Designing a minibinder for an archaeal PUA domain protein

The target is a PUA domain-containing protein from a Thermoprotei archaeon. Its binding site combines helix, strand and loop residues, and mixes nonpolar side chains with charged, mostly basic ones.

Target sequence: MSKIQRHYLSKRDVKGLVEKASRLYPSLEDRLREKVRSVWELVKVKEINIYFVDGLPLLLEVEDRLIPSIHLAEAAPFPKVVVDMGAAPRILRGADVMAPGIRQVPDSMNPGDVVAIAEEKLGKVLAIGVALMSGREVMEVRRGKALKVLHRVGDEIWKLTR

Starting binder sequence: SEEEEYKRAVKESENLVEVIKAFLENPEIKGREEKIKVLEEQEAKLEKVKKSGDLKAAKEVLSKLEALMQSLRN

Predicted complex (target, then binder):
């Protein structure tokens, strides 16, 4: 197991982090502001930073990106790509998302956008990813790698909530 | 056709089993041990269904797996 480092954030660090995340993801601002006065803990493992609030992972830093956790993406408004149930197991095994497996995209999705990836049957979020194609390209071309998965149910980050 | 319905129910059940297993790796899931037992029961039933080809039984397994998945909300 990789070495794990953890410490509490100062009020200044929390404020800066919440401001940054809110600029990146305006739809999350209200939920993040509710937590600005809470106790935040940073857990570092390998190349990943995990920001816990009240025992729940809320924000992550993965591959030099600040992204929401799966918990936050389900708990607040956030853009979602919906995948078919045939694609869901491959994503949970670590595969990226191919365009043919996508049933629905957000109204405005561009390459570089961070999105939640939800399964079509119940709408549960399986993963957080970054778009490699526009939503239009996904729905019109229907081939190629559409999203890179950054964080998924069952990965090392997910297991740290054990 | 009934054969197509059967194949779909089995395939969807197999997909749900994999998804539910992934969520249950989180030890903080409420009722985790009971949910694992339900999953194991449905996995065993699914294997019997795959041998028998029983459409009604396949639909029952799928329904139970869908309910189990729903119980993992939040």
């Amino acid at each position: 197991m990789s070495k794990i480092q953890r410490h509490y954030l100062s009020k200044r660090d929390v404020k800066g982090l919440v401001e940054k995340a809110s600029r990146l993801y305006p739809s999350l601002e209200d939920r993040l502001r509710e937590k600005v006065r809470s106790v935040w803990e940073l857990v570092k493992v390998k190349e990943i930073n995990i920001y816990f609030v009240d025992g729940l992972p809320l924000l992550l830093e993965v591959e030099d990106r600040l992204i929401p956790s799966i918990h936050l993406a389900e708990a607040a408004p956030f853009p979602k790509v919906v995948v078919d149930m045939g694609a869901a197991p491959r994503i949970l095994r670590g595969a990226d998302v191919m365009a043919p497996g996508i049933r629905q995209v957000p109204d405005s999705m561009n390459p570089g956008d961070v999105v939640a990836i939800a399964e079509e049957k119940l709408g549960k979020v399986l993963a957080i990813g970054v778009a490699l194609m526009s939503g239009r390209e996904v729905m019109e071309v229907r081939r190629g790698k559409a999203l890179k998965v950054l964080h998924r149910v069952g990965d090392e980050i997910w297991k740290l909530t054990r | 056709s009934e054969e197509e319905e059967y194949k779909r129910a089995v395939k969807e059940s197999e997909n749900l089993v994999e998804v539910i297993k992934a969520f249950l790796e989180n030890p903080e899931i409420k009722g985790r041990e009971e949910k694992i037992k339900v999953l194991e029961e449905q996995e065993a039933k699914l294997e019997k269904v795959k041998k028998s080809g029983d459409l009604k039984a396949a639909k029952e397994v799928l329904s139970k797996l869908e309910a189990l998945m729903q119980s993992l909300r939040n």

The binder has 74 residues and meets the site with helices 1 and 3. Below, residues numbered up to 74 are the binder's, and all higher numbers are the target's. Each mutant is made from, and compared with, the parent sequence, meaning the best design so far. All structures and outcomes are computational predictions, and none has been confirmed by experiment.

1. Q: Binder Asn26, in the loop after helix 1, rests against target Trp158. What does N26V do? A: The mutant underperforms in silico, and the parent sequence stays. Val26 touches both Gly154 and Trp158, but the binder shifts. New contacts form, including a salt bridge from Glu25 to Arg93, while Asn15 leaves Pro89 and Val19 leaves Leu92. The gains probably do not repay the disturbed packing along helix 1.

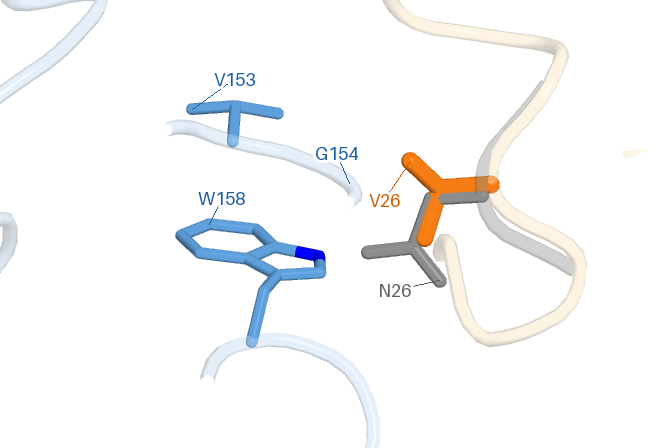
N26V near target Val153, Gly154 and Trp158, with the old binder laid onto the new pose, the old side chain gray, the new one orange and target residues blue. Only one of the repeated predictions is pictured each time, with dashes for its possible hydrogen bonds; the description keeps to bonds found in a majority of the models.

2. Q: Binder Glu12 and Glu66 both form salt bridges with target Lys121, which Glu66 also packs against. Glu18 lies on Pro89 and pairs with Arg93. How do E12Q, E18R and E66D fare together? A: The combination is predicted to be damaging and is dropped. The mutant has no reliable modelled position, so its contacts cannot be read. Repulsion between Arg18 and target Arg93 is plausible, but no one substitution can be blamed.

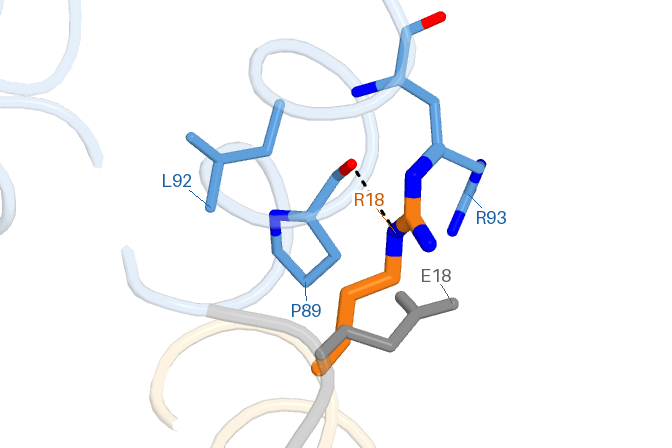
E18R with target Pro89, Leu92 and Arg93.

3. Q: What if E18Y alone replaces the helix 1 glutamate that touches target Pro89 and pairs with Arg93? A: Computed binding goes down, so the parent sequence keeps Glu18. Tyr18 spreads over Pro89, Leu92 and Arg93, the salt bridge disappears, and binder Ala22 loses contact with Leu92. The ring may be too bulky, taking its place at a neighbour's expense.

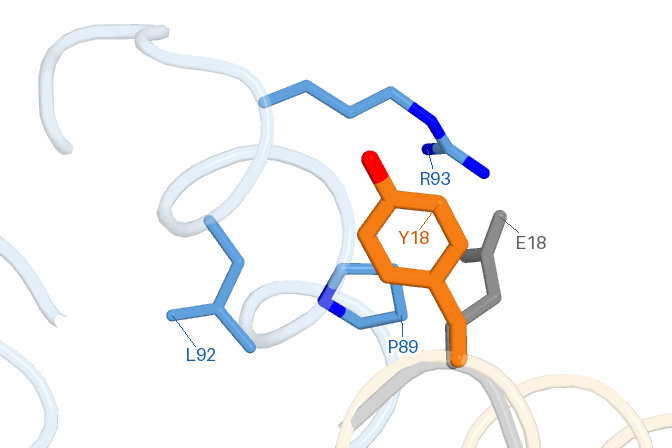
E18Y with target Pro89, Leu92 and Arg93.

4. Q: Binder Glu18 meets target Pro89 and Arg93, Pro27 in the loop has no lasting contact, and Gln70 in helix 3 lies against Leu122. What follows from E18D, P27E and Q70L? A: This mutant underperforms in silico and is set aside. Asp18 keeps both of the glutamate's interactions, Glu27 reaches Trp158, and Leu70 only grazes Leu122. Looser contact at 70 or a more flexible loop without proline could be the cost, but the effects cannot be separated.

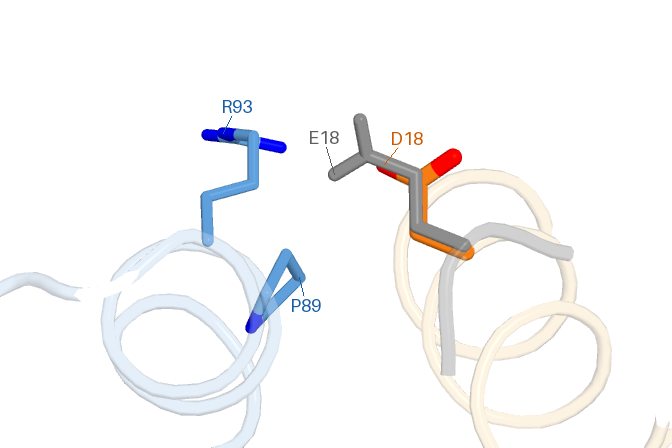
E18D with target Pro89 and Arg93.

5. Q: In helix 3, binder Glu66 packs against target Lys121 and forms a salt bridge with it. What is the effect of E66D by itself? A: The mutant outperforms in silico and becomes the parent sequence. Asp66 keeps the salt bridge without the packing, and binder Glu25 now rests on Trp158. The shorter acid may hold the lysine at a distance that seats the binder better. The result also suggests that E66D was not the trouble in mutant 2.

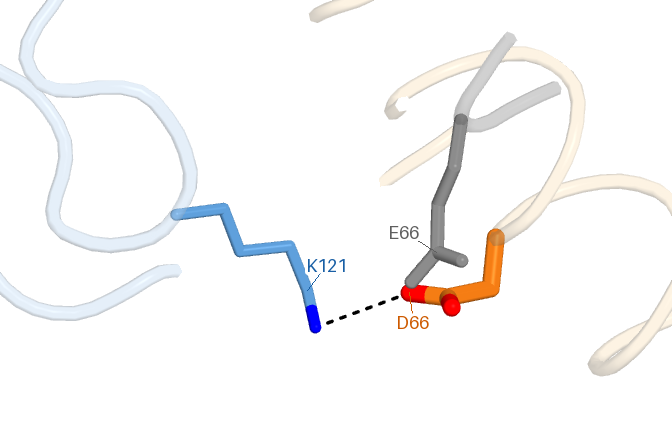
E66D with target Lys121.

6. Q: Binder Asn15 hydrogen-bonds to the backbone of target Met85 and lies against Met85 and Pro89. Asn26 now just brushes Trp158, and Asp66 pairs with Lys121. What happens with N15E, N26Y and D66F? A: Computed binding goes down sharply, and all three are discarded. Glu15 keeps only the Met85 packing, and Phe66 lies on Lys121 and Leu122 with no salt bridge. Tyr26 touches Gly154 and hydrogen-bonds to Arg152 and the Leu92 backbone. The binder moves, bringing Gln70 onto Leu122 but separating Leu16 from Lys121, Phe23 from Glu119 and Glu25 from Trp158. Losing two polar anchors while shifting probably outweighs the new bonds, though each substitution's share is unknown.

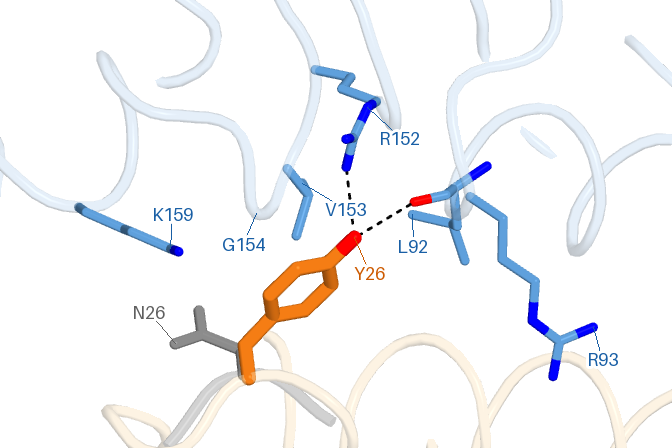
N26Y near target Leu92, Arg152 and Gly154, with the old binder laid onto the new pose.

7. Q: Binder Gln70 makes only glancing contact with target Leu122 in this parent sequence. How does Q70M compare? A: It is predicted to be tolerated, with essentially no change, and is not adopted. Met70 does settle against Leu122, a reasonable match of nonpolar side chains, but that contact appears to add little.

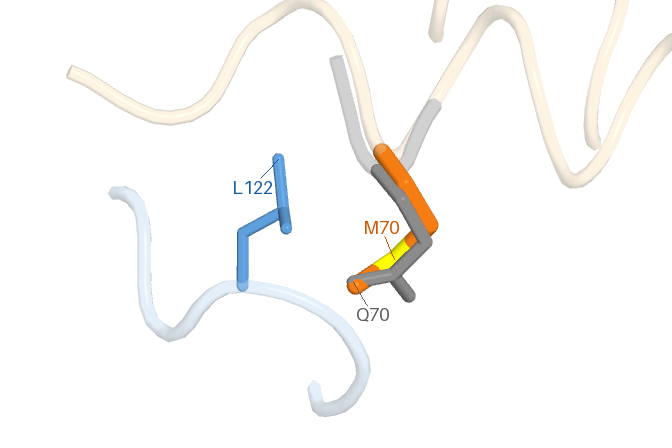
Q70M with target Leu122.

8. Q: Binder Glu18 touches target Pro89 and pairs with Arg93. Further along helix 1, Glu25 lies on Trp158 and has a backbone hydrogen bond with Arg162. What do E18V and E25Q do? A: The pair is predicted to be advantageous, and both enter the parent sequence. Val18 gives up the salt bridge and packs against Pro89 and Leu92, while Gln25 hydrogen-bonds to Trp158 in place of the Arg162 link. A compact nonpolar side chain probably suits the proline and leucine surface, though either substitution could supply the gain. The Arg93 salt bridge is evidently dispensable in this model.

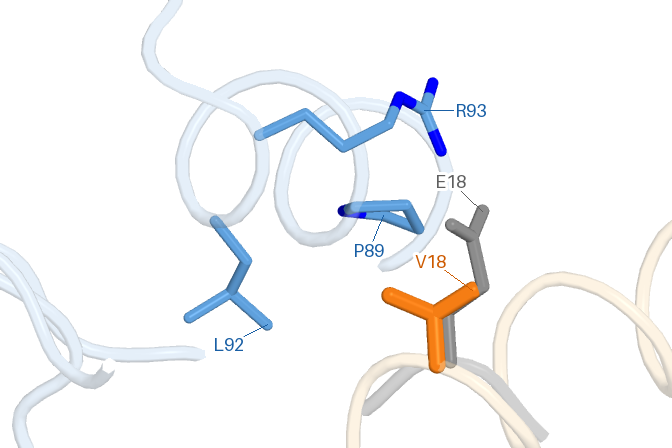
E18V with target Pro89, Leu92 and Arg93.

9. Q: Binder Asn15 sits against target Met85 and Pro89, hydrogen-bonded to the Met85 backbone. What is the result of N15H? A: Computed binding goes down, and Asn15 stays. His15 preserves all those interactions and adds contact with Gly86, so the contacts do not explain the loss. Perhaps the ring fits this target loop less comfortably than a small amide.

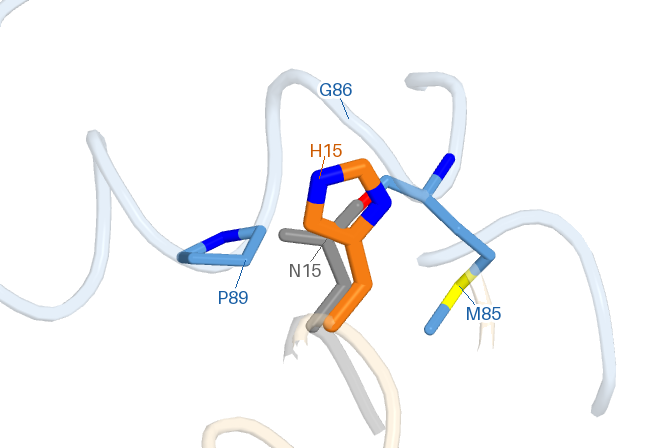
N15H with target Met85, Gly86 and Pro89.

10. Q: Binder Ala22, in helix 1, packs against target Leu92. How does the design respond to A22F? A: The substitution is predicted to be severely damaging and is rejected. Phe22 still touches Leu92 and extends to Val153 and Gly154. Despite the added contacts, the ring probably crowds a spot where alanine lets the helix lie close to the target.

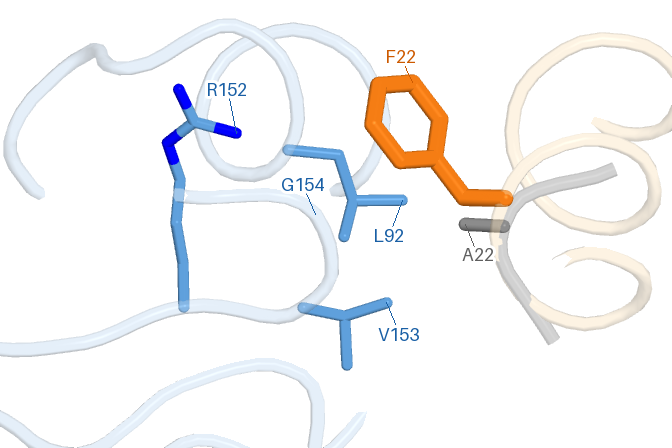
A22F with target Leu92, Arg152, Val153 and Gly154.

11. Q: In helix 3, binder Gln70 skims target Leu122, and Leu72 skims Leu122 and Lys124. What comes of Q70E with L72E? A: The mutant underperforms in silico, leaving the parent sequence unchanged. Glu70 remains marginal to Leu122. Glu72 packs against Lys124 and makes a backbone hydrogen bond with it, but no salt bridge. Two charges beside a nonpolar leucine may be unfavorable, or Leu72 may help support the binder's own fold.

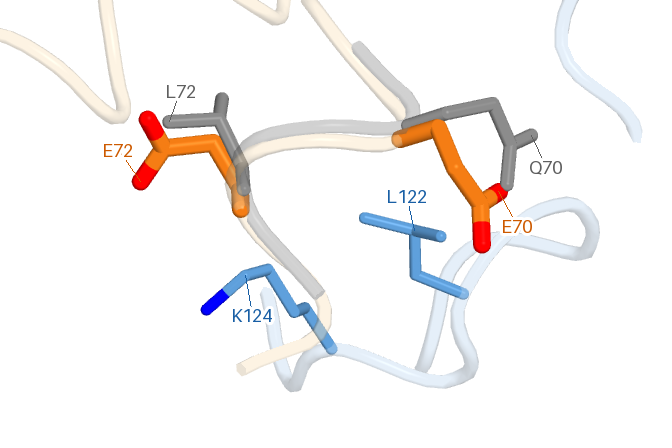
Q70E and L72E with target Leu122 and Lys124.

12. Q: Binder Gln70 still only brushes target Leu122. What does Q70M do in the parent sequence that carries Val18 and Gln25? A: Computed binding holds about level, and Gln70 is retained. Met70 again packs against Leu122. The agreement across two backgrounds suggests that tighter contact from this position matters little.

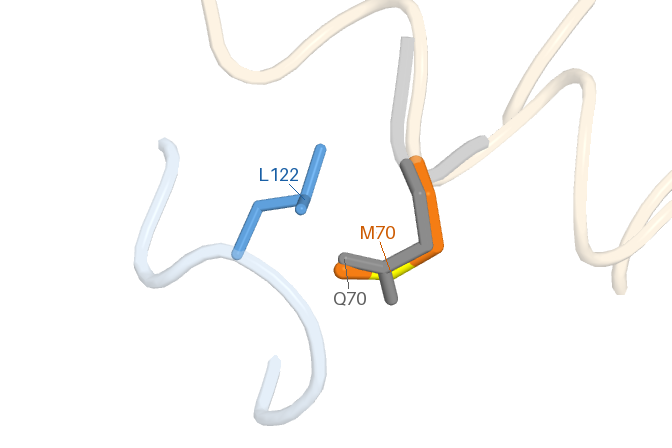
Q70M with target Leu122.

13. Q: Binder Phe23, in helix 1, lies across target Glu119, Lys124 and Leu126. Neither Glu28 in the loop nor Leu62 in helix 3 touches the target consistently. How do F23L, E28D and L62N perform? A: Computed binding goes up, and all three join the parent sequence. Leu23 touches only Lys124, while Asp28 and Asn62 remain off the interface. Binder Arg73 gains a backbone hydrogen bond with Lys124, and Val19 loses contact with Leu92. A smaller residue at 23 may let helix 3 approach Lys124, but the other two substitutions could act through the binder's shape, so the credit belongs to the set.

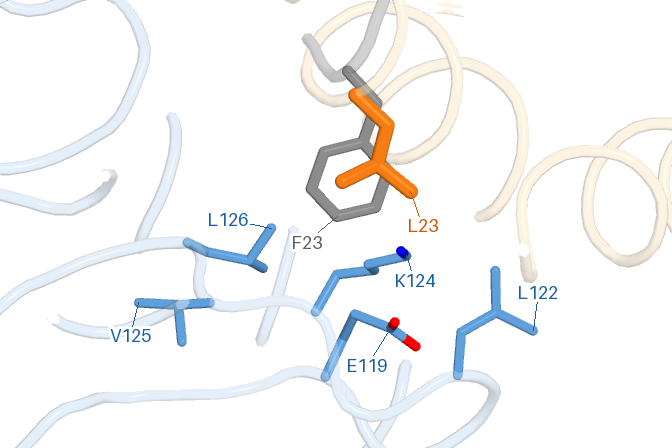
F23L with target Glu119, Leu122, Lys124, Val125 and Leu126.

14. Q: Binder Glu12 began with a salt bridge to target Lys121 but has no persistent contact in the current parent sequence. What does E12Q do? A: The substitution is predicted to be tolerated, making no real difference, and is not carried forward. Gln12 also stays clear of the target. With Asp66 pairing with Lys121, the charge at 12 appears unnecessary.

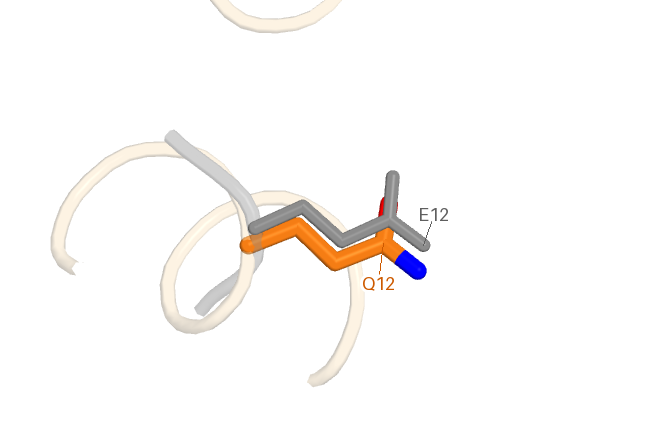
E12Q, with no target residue near enough to be drawn.

15. Q: On helix 1, binder Asn15 hydrogen-bonds to the target Met85 backbone, Asn15 and Val19 both pack against Met85 and Pro89, and Leu16 rests on Lys121. What is the effect of N15F, L16G and V19E? A: The mutant underperforms in silico by a wide margin and is dropped. Its placement is too uncertain to assign contacts. Phenylalanine lacks the amide for that hydrogen bond, glycine removes packing and tends to weaken helices, and glutamate brings charge to a nonpolar patch. Any or all could be responsible.

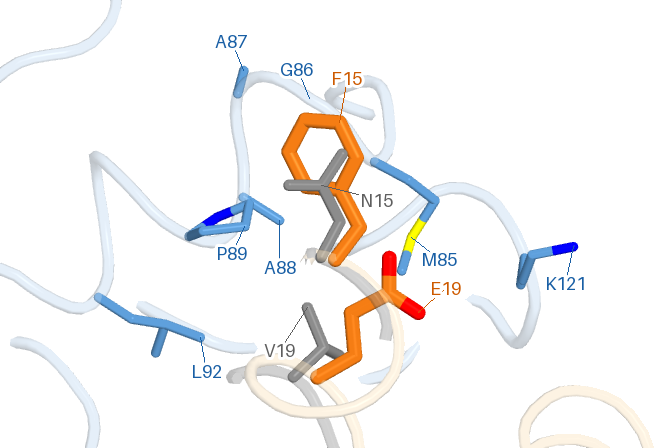
N15F and V19E near target Met85, Pro89, Leu92 and Lys121, with the mutant laid onto the earlier design's pose.

16. Q: Binder Val18 packs against target Pro89 and Leu92, Gln70 grazes Leu122, and Leu72 grazes Leu122 and Lys124. How do V18I, Q70F and L72I fare? A: The combination is predicted to be damaging, and the parent sequence stands. Phe70 and Ile72 both pack against Leu122, but Ile18 touches only Pro89, and binder Arg73 loses its backbone hydrogen bond with Lys124. Those losses may outweigh the added packing, although no substitution is isolated here.

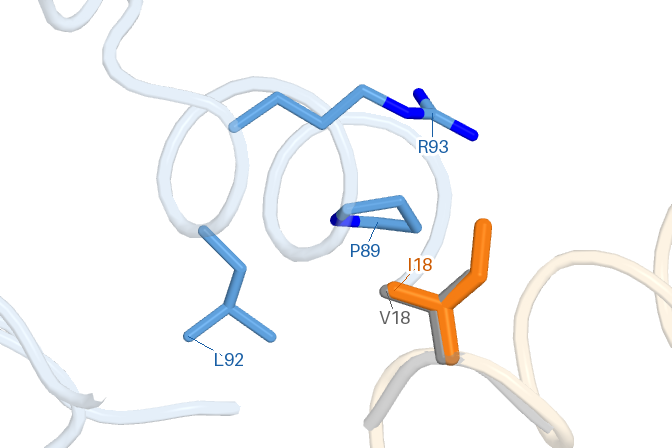
V18I with target Pro89, Leu92 and Arg93.

The best design is mutant 13, which carries E18V, F23L, E25Q, E28D, L62N and E66D. It far outperforms the starting binder in silico, and its interface is predicted with confidence.

Final binder sequence: SEEEEYKRAVKESENLVVVIKALLQNPDIKGREEKIKVLEEQEAKLEKVKKSGDLKAAKEVNSKLDALMQSLRN

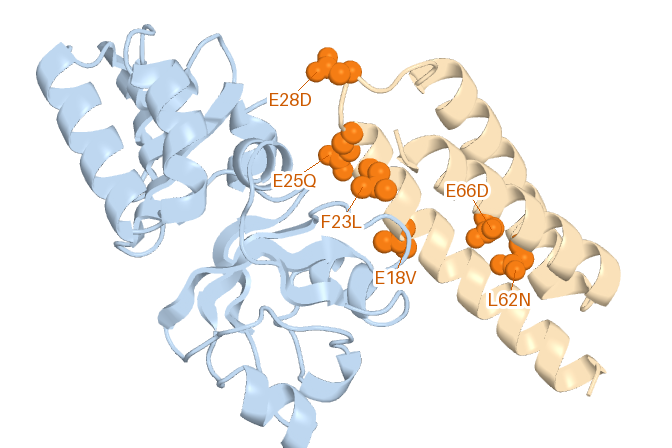
The whole final complex, with the target pale blue, the binder pale orange and the side chains that differ from the start shown as orange spheres.

Against this target, the predictions favor compact side chains along helix 1. Binder Asn15 supplies a small amide for the Met85 backbone, while nonpolar Val18, Val19 and Ala22 cover Met85, Pro89 and Leu92. Leu16 and Leu23 pack against Lys121 and Lys124, and Gln25 offers a neutral hydrogen-bonding group to Trp158. The residues at 18, 23 and 25 have support only as parts of combinations.

On helix 3, the predictions favor a short acid at 66 to pair with target Lys121. Met69 packs against Glu119, Lys121 and Leu122, and Arg73 touches Leu122 and makes a backbone hydrogen bond with Lys124. Removing the charge at 12 or adding methionine at 70 changes little.

The predictions disfavor rings at 15, 18 and especially 22, and both mutants that replace Asn26 shift the binder and fare worse. Added contacts often accompany lower computed binding here, so the models favor side chains that fit their own spot while leaving their neighbours in place.